The chemical problem on this bacterial bacteriocin-protection protein is one of mixed surfaces. Its site sets leucines, isoleucine and aromatic rings beside acidic side chains and exposed loop backbone, so a binder has to cover greasy groups while accommodating their polar neighbours. The binder here is a 65-residue minibinder with two main helices.

Target sequence: MTTPLFFDSSQAFRLWLELYAATATELLVGFYKVTTDKPCMSWSESVDEALCFGWIDGKRKRIDEQSYSIRFTPRKKSSIWSQINIDKIADLRAQGRMTAAGELAFSYRTEQKSAVYSHEQATVASLSAEELQIFQSNAAAWSFFASTPPGYQKVLLHWICSAKKAETRLSRLAKLMEASEAGKKCNSGI

Starting design: PEYRQLRSPNLTEPQRQNYVQLAEALERRIALLAGLLKVAPGSRSFKAQYAKAKRDFAEVIRKLR

Modelled complex:
Amino acid sequence: MTTPLFFDSSQAFRLWLELYAATATELLVGFYKVTTDKPCMSWSESVDEALCFGWIDGKRKRIDEQSYSIRFTPRKKSSIWSQINIDKIADLRAQGRMTAAGELAFSYRTEQKSAVYSHEQATVASLSAEELQIFQSNAAAWSFFASTPPGYQKVLLHWICSAKKAETRLSRLAKLMEASEAGKKCNSGI
Amino acid sequence: PEYRQLRSPNLTEPQRQNYVQLAEALERRIALLAGLLKVAPGSRSFKAQYAKAKRDFAEVIRKLR
Repeated sequence: MTTPLFFDSSQAFRLWLELYAATATELLVGFYKVTTDKPCMSWSESVDEALCFGWIDGKRKRIDEQSYSIRFTPRKKSSIWSQINIDKIADLRAQGRMTAAGELAFSYRTEQKSAVYSHEQATVASLSAEELQIFQSNAAAWSFFASTPPGYQKVLLHWICSAKKAETRLSRLAKLMEASEAGKKCNSGI
Repeated sequence: PEYRQLRSPNLTEPQRQNYVQLAEALERRIALLAGLLKVAPGSRSFKAQYAKAKRDFAEVIRKLR
């Protein structure tokens, strides 16, 4: 049984999403009922932040007299989009709140173009969650790398992860990211 | 770390525990970015991410106080 995480504000929830949305499979979010006067983000605010990262809310479940939880998960590629959520995307984009992860999730709604760039099966477990987040936070680098063939991705991730010293591992990651940001494949030289 | 002892009157205990976990995650991110900046000191991306991680950490500490 997972313990719900409680956020005093939507900004705290957004920080969690920035750190974990790319690697986590779910989050049980706790909410205090309005009658408690305890600090809490609204459900509407939580949905907006989740949309920014390609996540979606699930069913509400009672915890106790003062609180309830809602399970948040990444959207599936086959996820159905309501018109309300489509309109929210436009608003969030105009406010500068959308992230690359949210735009990627939204792109699967009109799958014809995305399929070429995102058909790659995610290769499990080469980079740490922290390293992956740093890579994905550079949108230009990540967009290029994610569009490369799976064979190239596997070779380069293996090259990084095969480094014996921590400094060598970081140097290899930095080289891959620099090349990817420039729209070029990286030479492993190994 | 000292922030684990902070007890803001504005947070419930579950909220405080969550902020402590976020602070710990941000410390790991800051350390990793510092290592990346040693090997790639001219990277604008690593510099920007480092600055943001430092600001986020400071904000989390502010909420814990």

Every structure and every effect on binding described here comes from computed models of the complex, with nothing measured. Each trial mutates the working design, meaning the best so far, and is compared with it.

## Trial 1: Y19D

Binder Tyr19, on the first helix, hydrogen-bonds to target Asp8 and rests against both Asp8 and Ala12. With aspartate in its place, predicted binding is essentially unchanged. Asp19 makes no lasting contact with the target, which suggests that the tyrosine contributes less than its interactions imply. The working design keeps Tyr19.

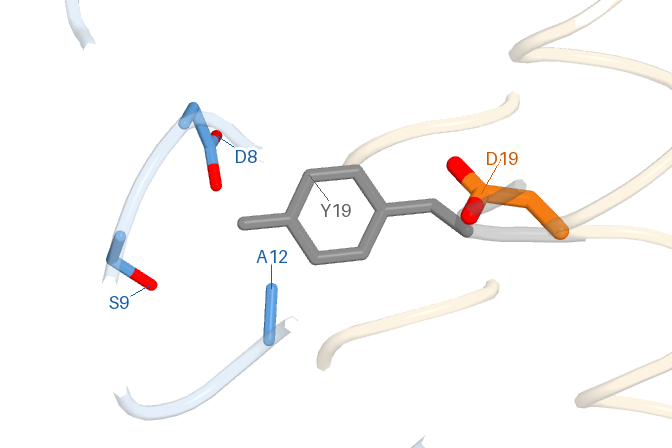
Y19D near target Asp8, Ser9 and Ala12, with the old side chain gray, the new one orange and target residues blue. Only one of the repeated predictions is pictured each time, with dashes for its possible hydrogen bonds; some don't hold up in repeat predictions, and the text doesn't count them.

## Trial 2: K52E

On the second helix, binder Lys52 forms a salt bridge with target Glu18. Reversing its charge makes predicted binding weaker. Glu52 puts one carboxylate near another, probably turning attraction into repulsion, and binder Gln15 also loses touch with target Tyr32. The lysine stays.

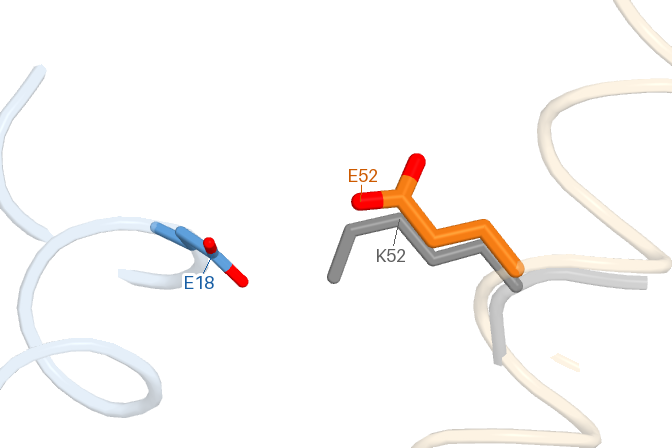
K52E beside target Glu18.

## Trial 3: L33N

Binder Leu33, in the first helix, lies against target Ile134. Predicted binding is much weaker with asparagine, and the mutation is dropped. The complex can no longer be modelled reliably, so its new contacts are unknown. A short polar amide is probably a poor cover for the isoleucine's hydrocarbon surface.

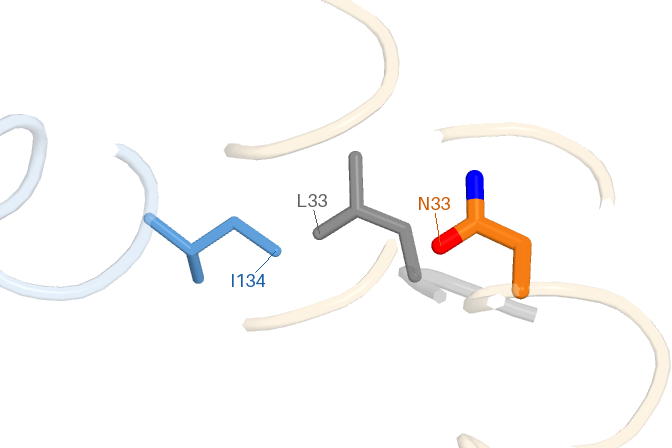
L33N overlaid on the earlier design's pose, next to target Ile134.

## Trial 4: T12V

Binder Thr12, in the loop before the first helix, hydrogen-bonds to target Tyr32 and touches Tyr32 and Lys38. Valine, similar in shape but lacking the hydroxyl, gives weaker predicted binding. Val12 still reaches both target residues, but the hydrogen bond is gone, as is the contact between binder Gln15 and target Tyr32. The hydroxyl seems to help position this loop, and threonine is retained.

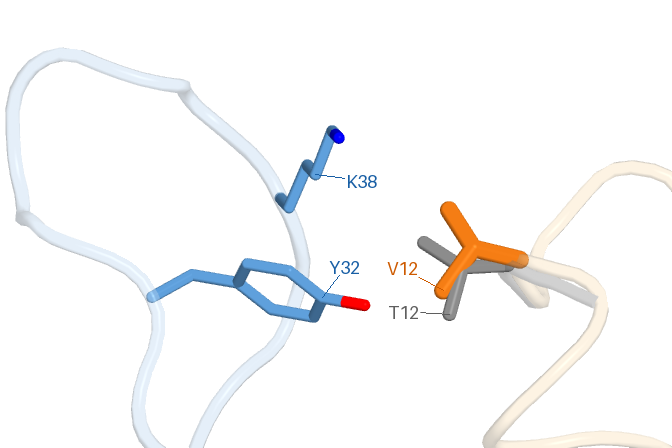
T12V with target Tyr32 and Lys38.

## Trial 5: L33I

The binder leucine that meets target Ile134 now becomes its isomer, isoleucine. Predicted binding is stronger, and L33I enters the working design. Ile33 touches the same target residue, so the contacts alone do not explain the gain. Branching nearer the backbone may give a closer fit while preserving the nonpolar character that asparagine lacked.

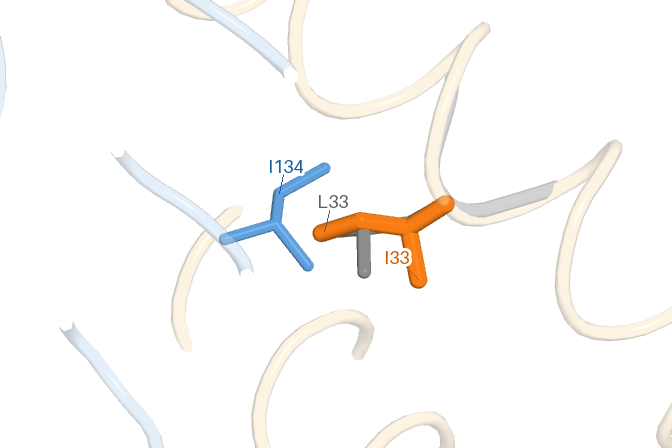
L33I against target Ile134.

## Trial 6: L26Q

From the middle of the first helix, binder Leu26 covers target Leu15 and Leu19. Glutamine leaves predicted binding far weaker and is not kept. No dependable pose emerges for this variant. A likely cause is that the amide would have to shed water to sit against leucines, which offer no side-chain hydrogen bonds in return.

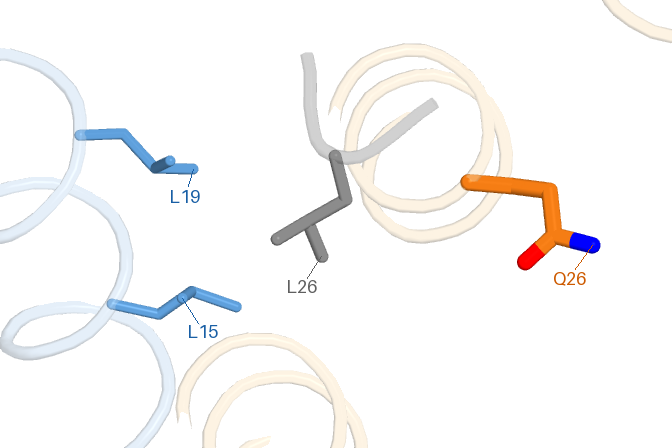
L26Q placed on the earlier design's pose, with target Leu15 and Leu19.

## Trial 7: L11N

Binder Leu11, in the loop preceding the first helix, leans on target Asp8. Changing it to asparagine yields weaker predicted binding, so leucine remains. Asn11 only grazes Asp8. A polar residue might seem the natural partner for an aspartate, but the leucine's nonpolar bulk apparently fits here better.

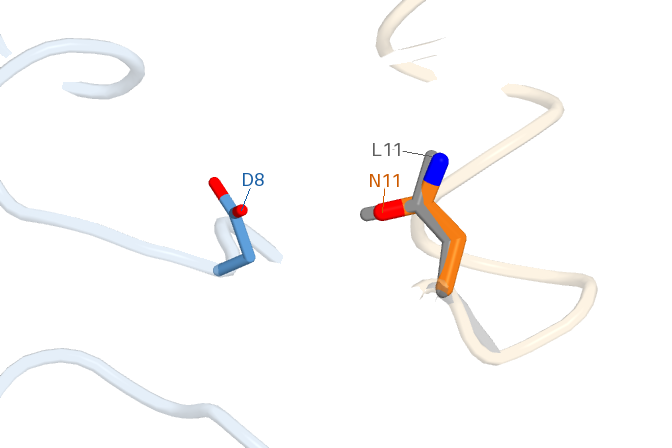
L11N next to target Asp8.

## Trial 8: L32F

Binder Leu32, on the first helix, sits among target Glu130, Glu131, Ile134 and Leu170. With phenylalanine, predicted binding is much stronger, and L32F joins L33I in the working design. Phe32 keeps those neighbours and also reaches target Leu173. The larger ring probably fills the space between the target's helices more completely. The gain comes even though binder Arg28 loses its salt bridge to target Glu130 and binder Leu36 loses contact with target Leu173.

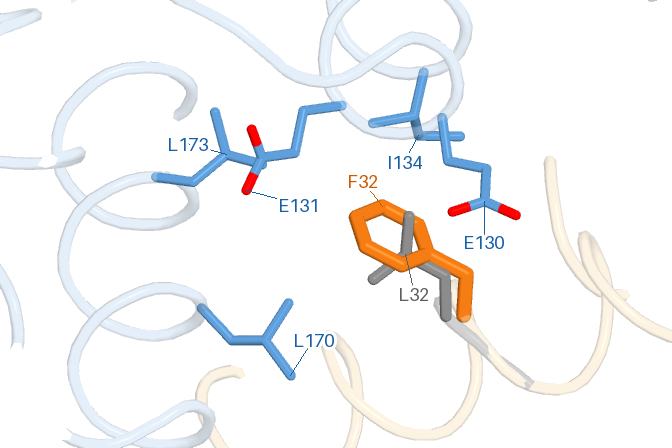
L32F among target Glu130, Glu131, Ile134, Leu170 and Leu173.

## Trial 9: L11Q

Glutamine is tried in place of binder Leu11, the loop residue resting on target Asp8. Predicted binding comes out much weaker, and the mutation is discarded. Like asparagine, Gln11 hardly meets Asp8, so extra length does not make an amide a substitute for leucine. The contacts do not show why glutamine costs more.

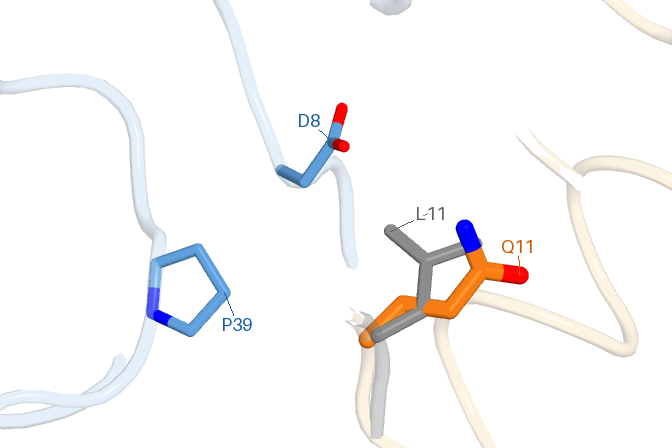
L11Q with target Asp8 and Pro39.

## Trial 10: L26G

This mutation removes the side chain with which binder Leu26 covers target Leu15 and Leu19. The result is far weaker predicted binding, and Leu26 stays. Gly26 has no persistent target contact. Binder Arg29 gains a hydrogen bond to target Gln133, while binder Gln15 slips off target Phe7. Glycine may also loosen the helix, but taken with the glutamine result, the loss of nonpolar cover is the simplest explanation.

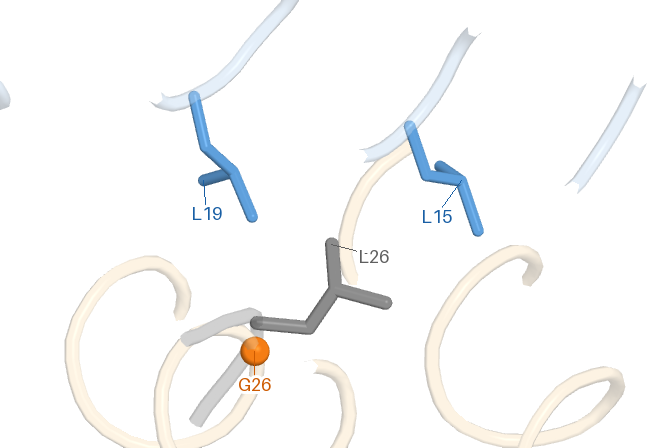
L26G opposite target Leu15 and Leu19.

## Trial 11: D56P

Binder Asp56, in the second helix, touches target Leu15 and lies near the like charge of target Glu18. Predicted binding is weaker with proline, which is not carried forward. Pro56 keeps the Leu15 contact and removes the like-charge pairing, but binder Lys52 loses its salt bridge to target Glu18. Binder Gln49 shifts from target Ile134 to a hydrogen bond with Ser137, and binder Ser45 and Leu36 pick up target Glu181 and Ala174, respectively. Proline lacks a backbone NH, so these shifts may reflect a distorted helix.

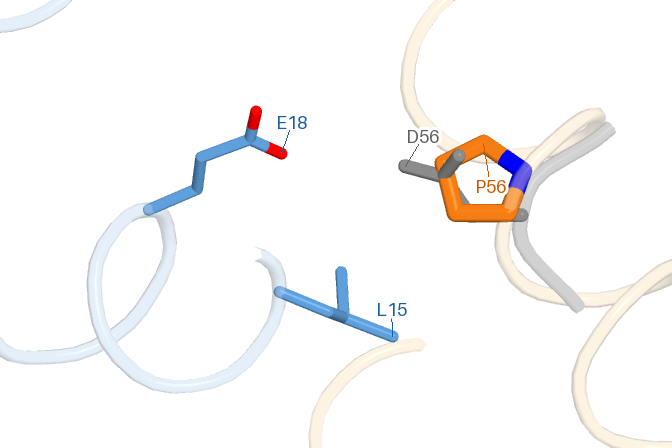
D56P near target Leu15 and Glu18.

## Trial 12: N18H

Early in the first helix, binder Asn18 touches target Leu5 and hydrogen-bonds to the backbone of target Phe6. Histidine makes predicted binding much weaker, so asparagine is kept. The variant's placement is too uncertain for contacts to be read. The ring may be too bulky, or unable to reproduce the small amide's bond to the backbone.

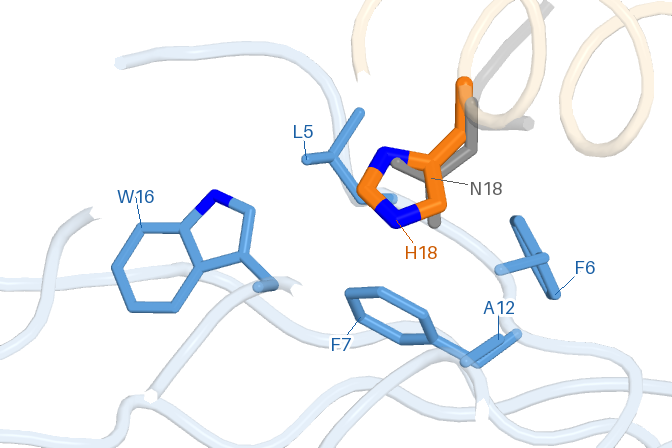
N18H amid target Leu5, Phe6, Phe7, Ala12 and Trp16.

## Trial 13: L36V

Binder Leu36, late in the first helix, contacts target Ile134 and Leu170. Shortening it to valine leaves predicted binding about the same. Val36 merely brushes target Ala174, and binder Phe32 loses contact with target Glu130. The nearby Phe32 and Ile33 may cover this patch well enough to tolerate a smaller neighbour. The working design retains Leu36.

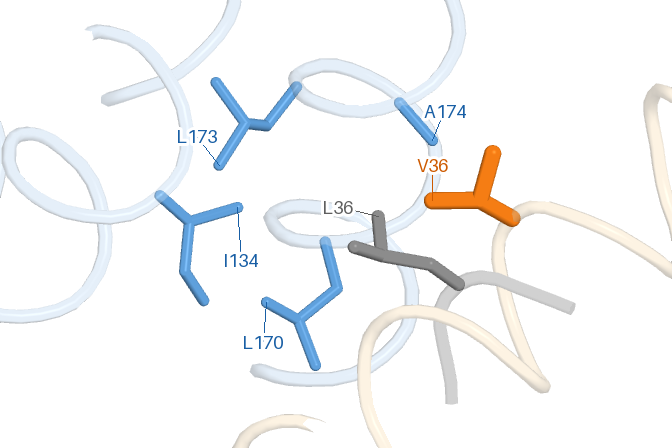
L36V with target Ile134, Leu170, Leu173 and Ala174.

## Trial 14: T12H

Histidine replaces binder Thr12, the loop residue that touches and hydrogen-bonds to target Tyr32. Predicted binding is far weaker, and the threonine stays. His12 lies against target Lys38 instead, and binder Gln15 loses both target Phe7 and Tyr32. As with valine, the hydrogen bond disappears, and the larger ring probably disturbs the surrounding fit as well.

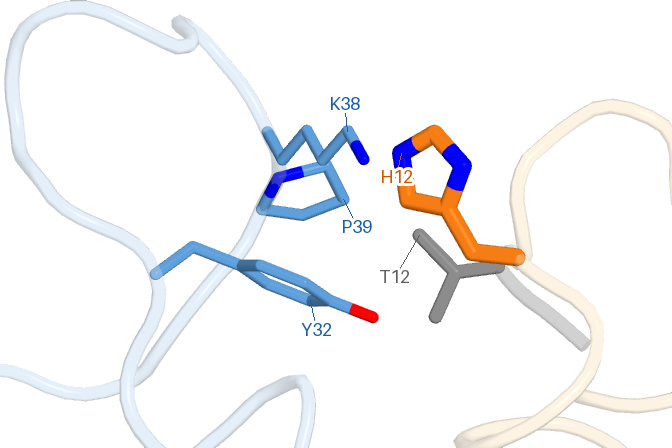
T12H near target Tyr32, Lys38 and Pro39.

## Trial 15: Q49M

Binder Gln49, on the second helix, rests against target Ile134. Methionine brings no appreciable change in predicted binding and is not adopted. Met49 only skims target Ile134, Ser137, Asn138 and Met177. Binder Leu36 gains contact with target Ala174, and binder Ser45 a hydrogen bond to target Glu181. Added hydrophobicity seems to earn little without a snug fit.

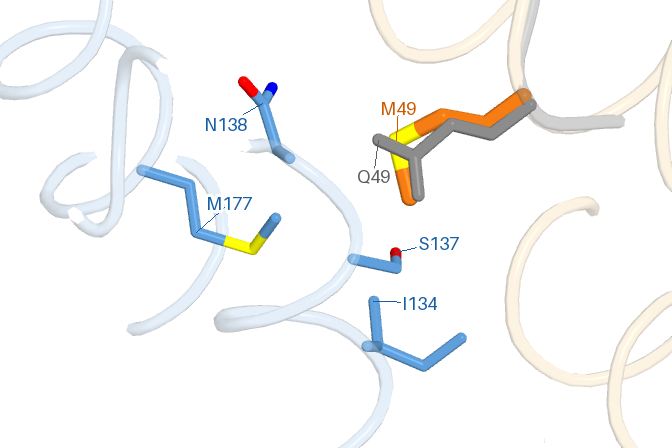
Q49M with target Ile134, Ser137, Asn138 and Met177.

## Trial 16: Q21M

Binder Gln21, on the first helix, makes only glancing contact with target Leu5. Predicted binding holds about level with methionine. Met21 does settle against Leu5, but this contact may be too peripheral to matter. Glutamine is retained.

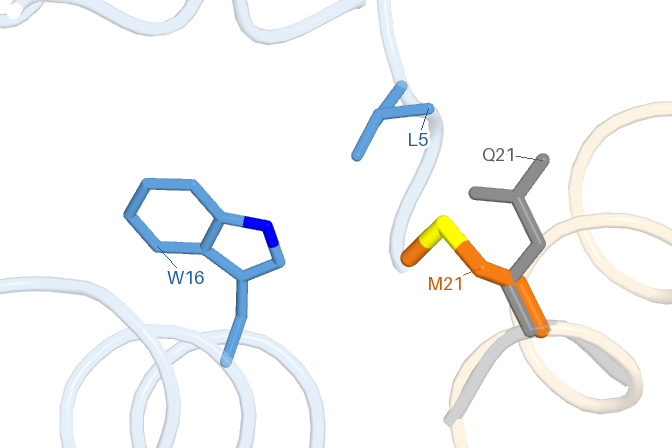
Q21M beside target Leu5 and Trp16.

## What this target wants

The best design overall carries L32F+L33I. Its interface is modelled with confidence, and its predicted binding is much stronger than that of the starting design.

Final design: PEYRQLRSPNLTEPQRQNYVQLAEALERRIAFIAGLLKVAPGSRSFKAQYAKAKRDFAEVIRKLR

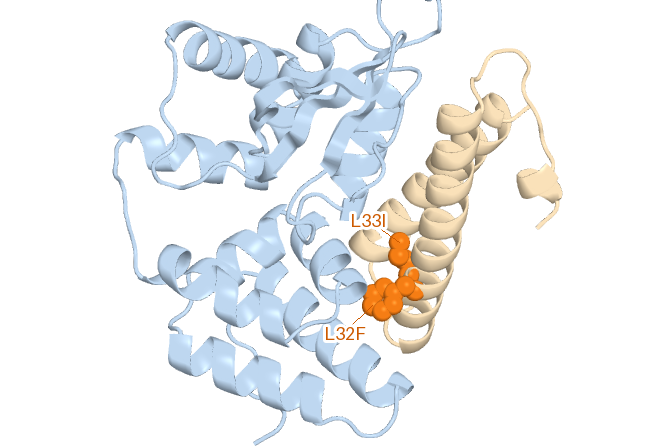
The whole final complex, with the target pale blue, the binder pale orange and the mutated side chains at binder positions 32 and 33 as orange spheres.

The predictions favor well-fitted nonpolar side chains along the binder's first helix: leucine at 26 over target Leu15 and Leu19, phenylalanine at 32 reaching target Leu170 and Leu173, and isoleucine at 33 against target Ile134. In the binder's loop, they favor leucine at 11 over either amide.

The preferred polar residues are specific ones. Binder Thr12 offers a hydroxyl to target Tyr32, binder Asn18 a small amide to the backbone of target Phe6, and binder Lys52 a positive charge to target Glu18. Binder positions 19, 21, 36 and 49 each tolerate the substitution tried, without a predicted gain. Other contacts, such as those of binder Gln15, Leu22 and Phe46, remain untested by direct mutation.

On the binder, the models argue against amides at 11, 26 and 33, glycine at 26, valine at 12, histidine at 12 or 18, a negative charge at 52 and proline at helical position 56.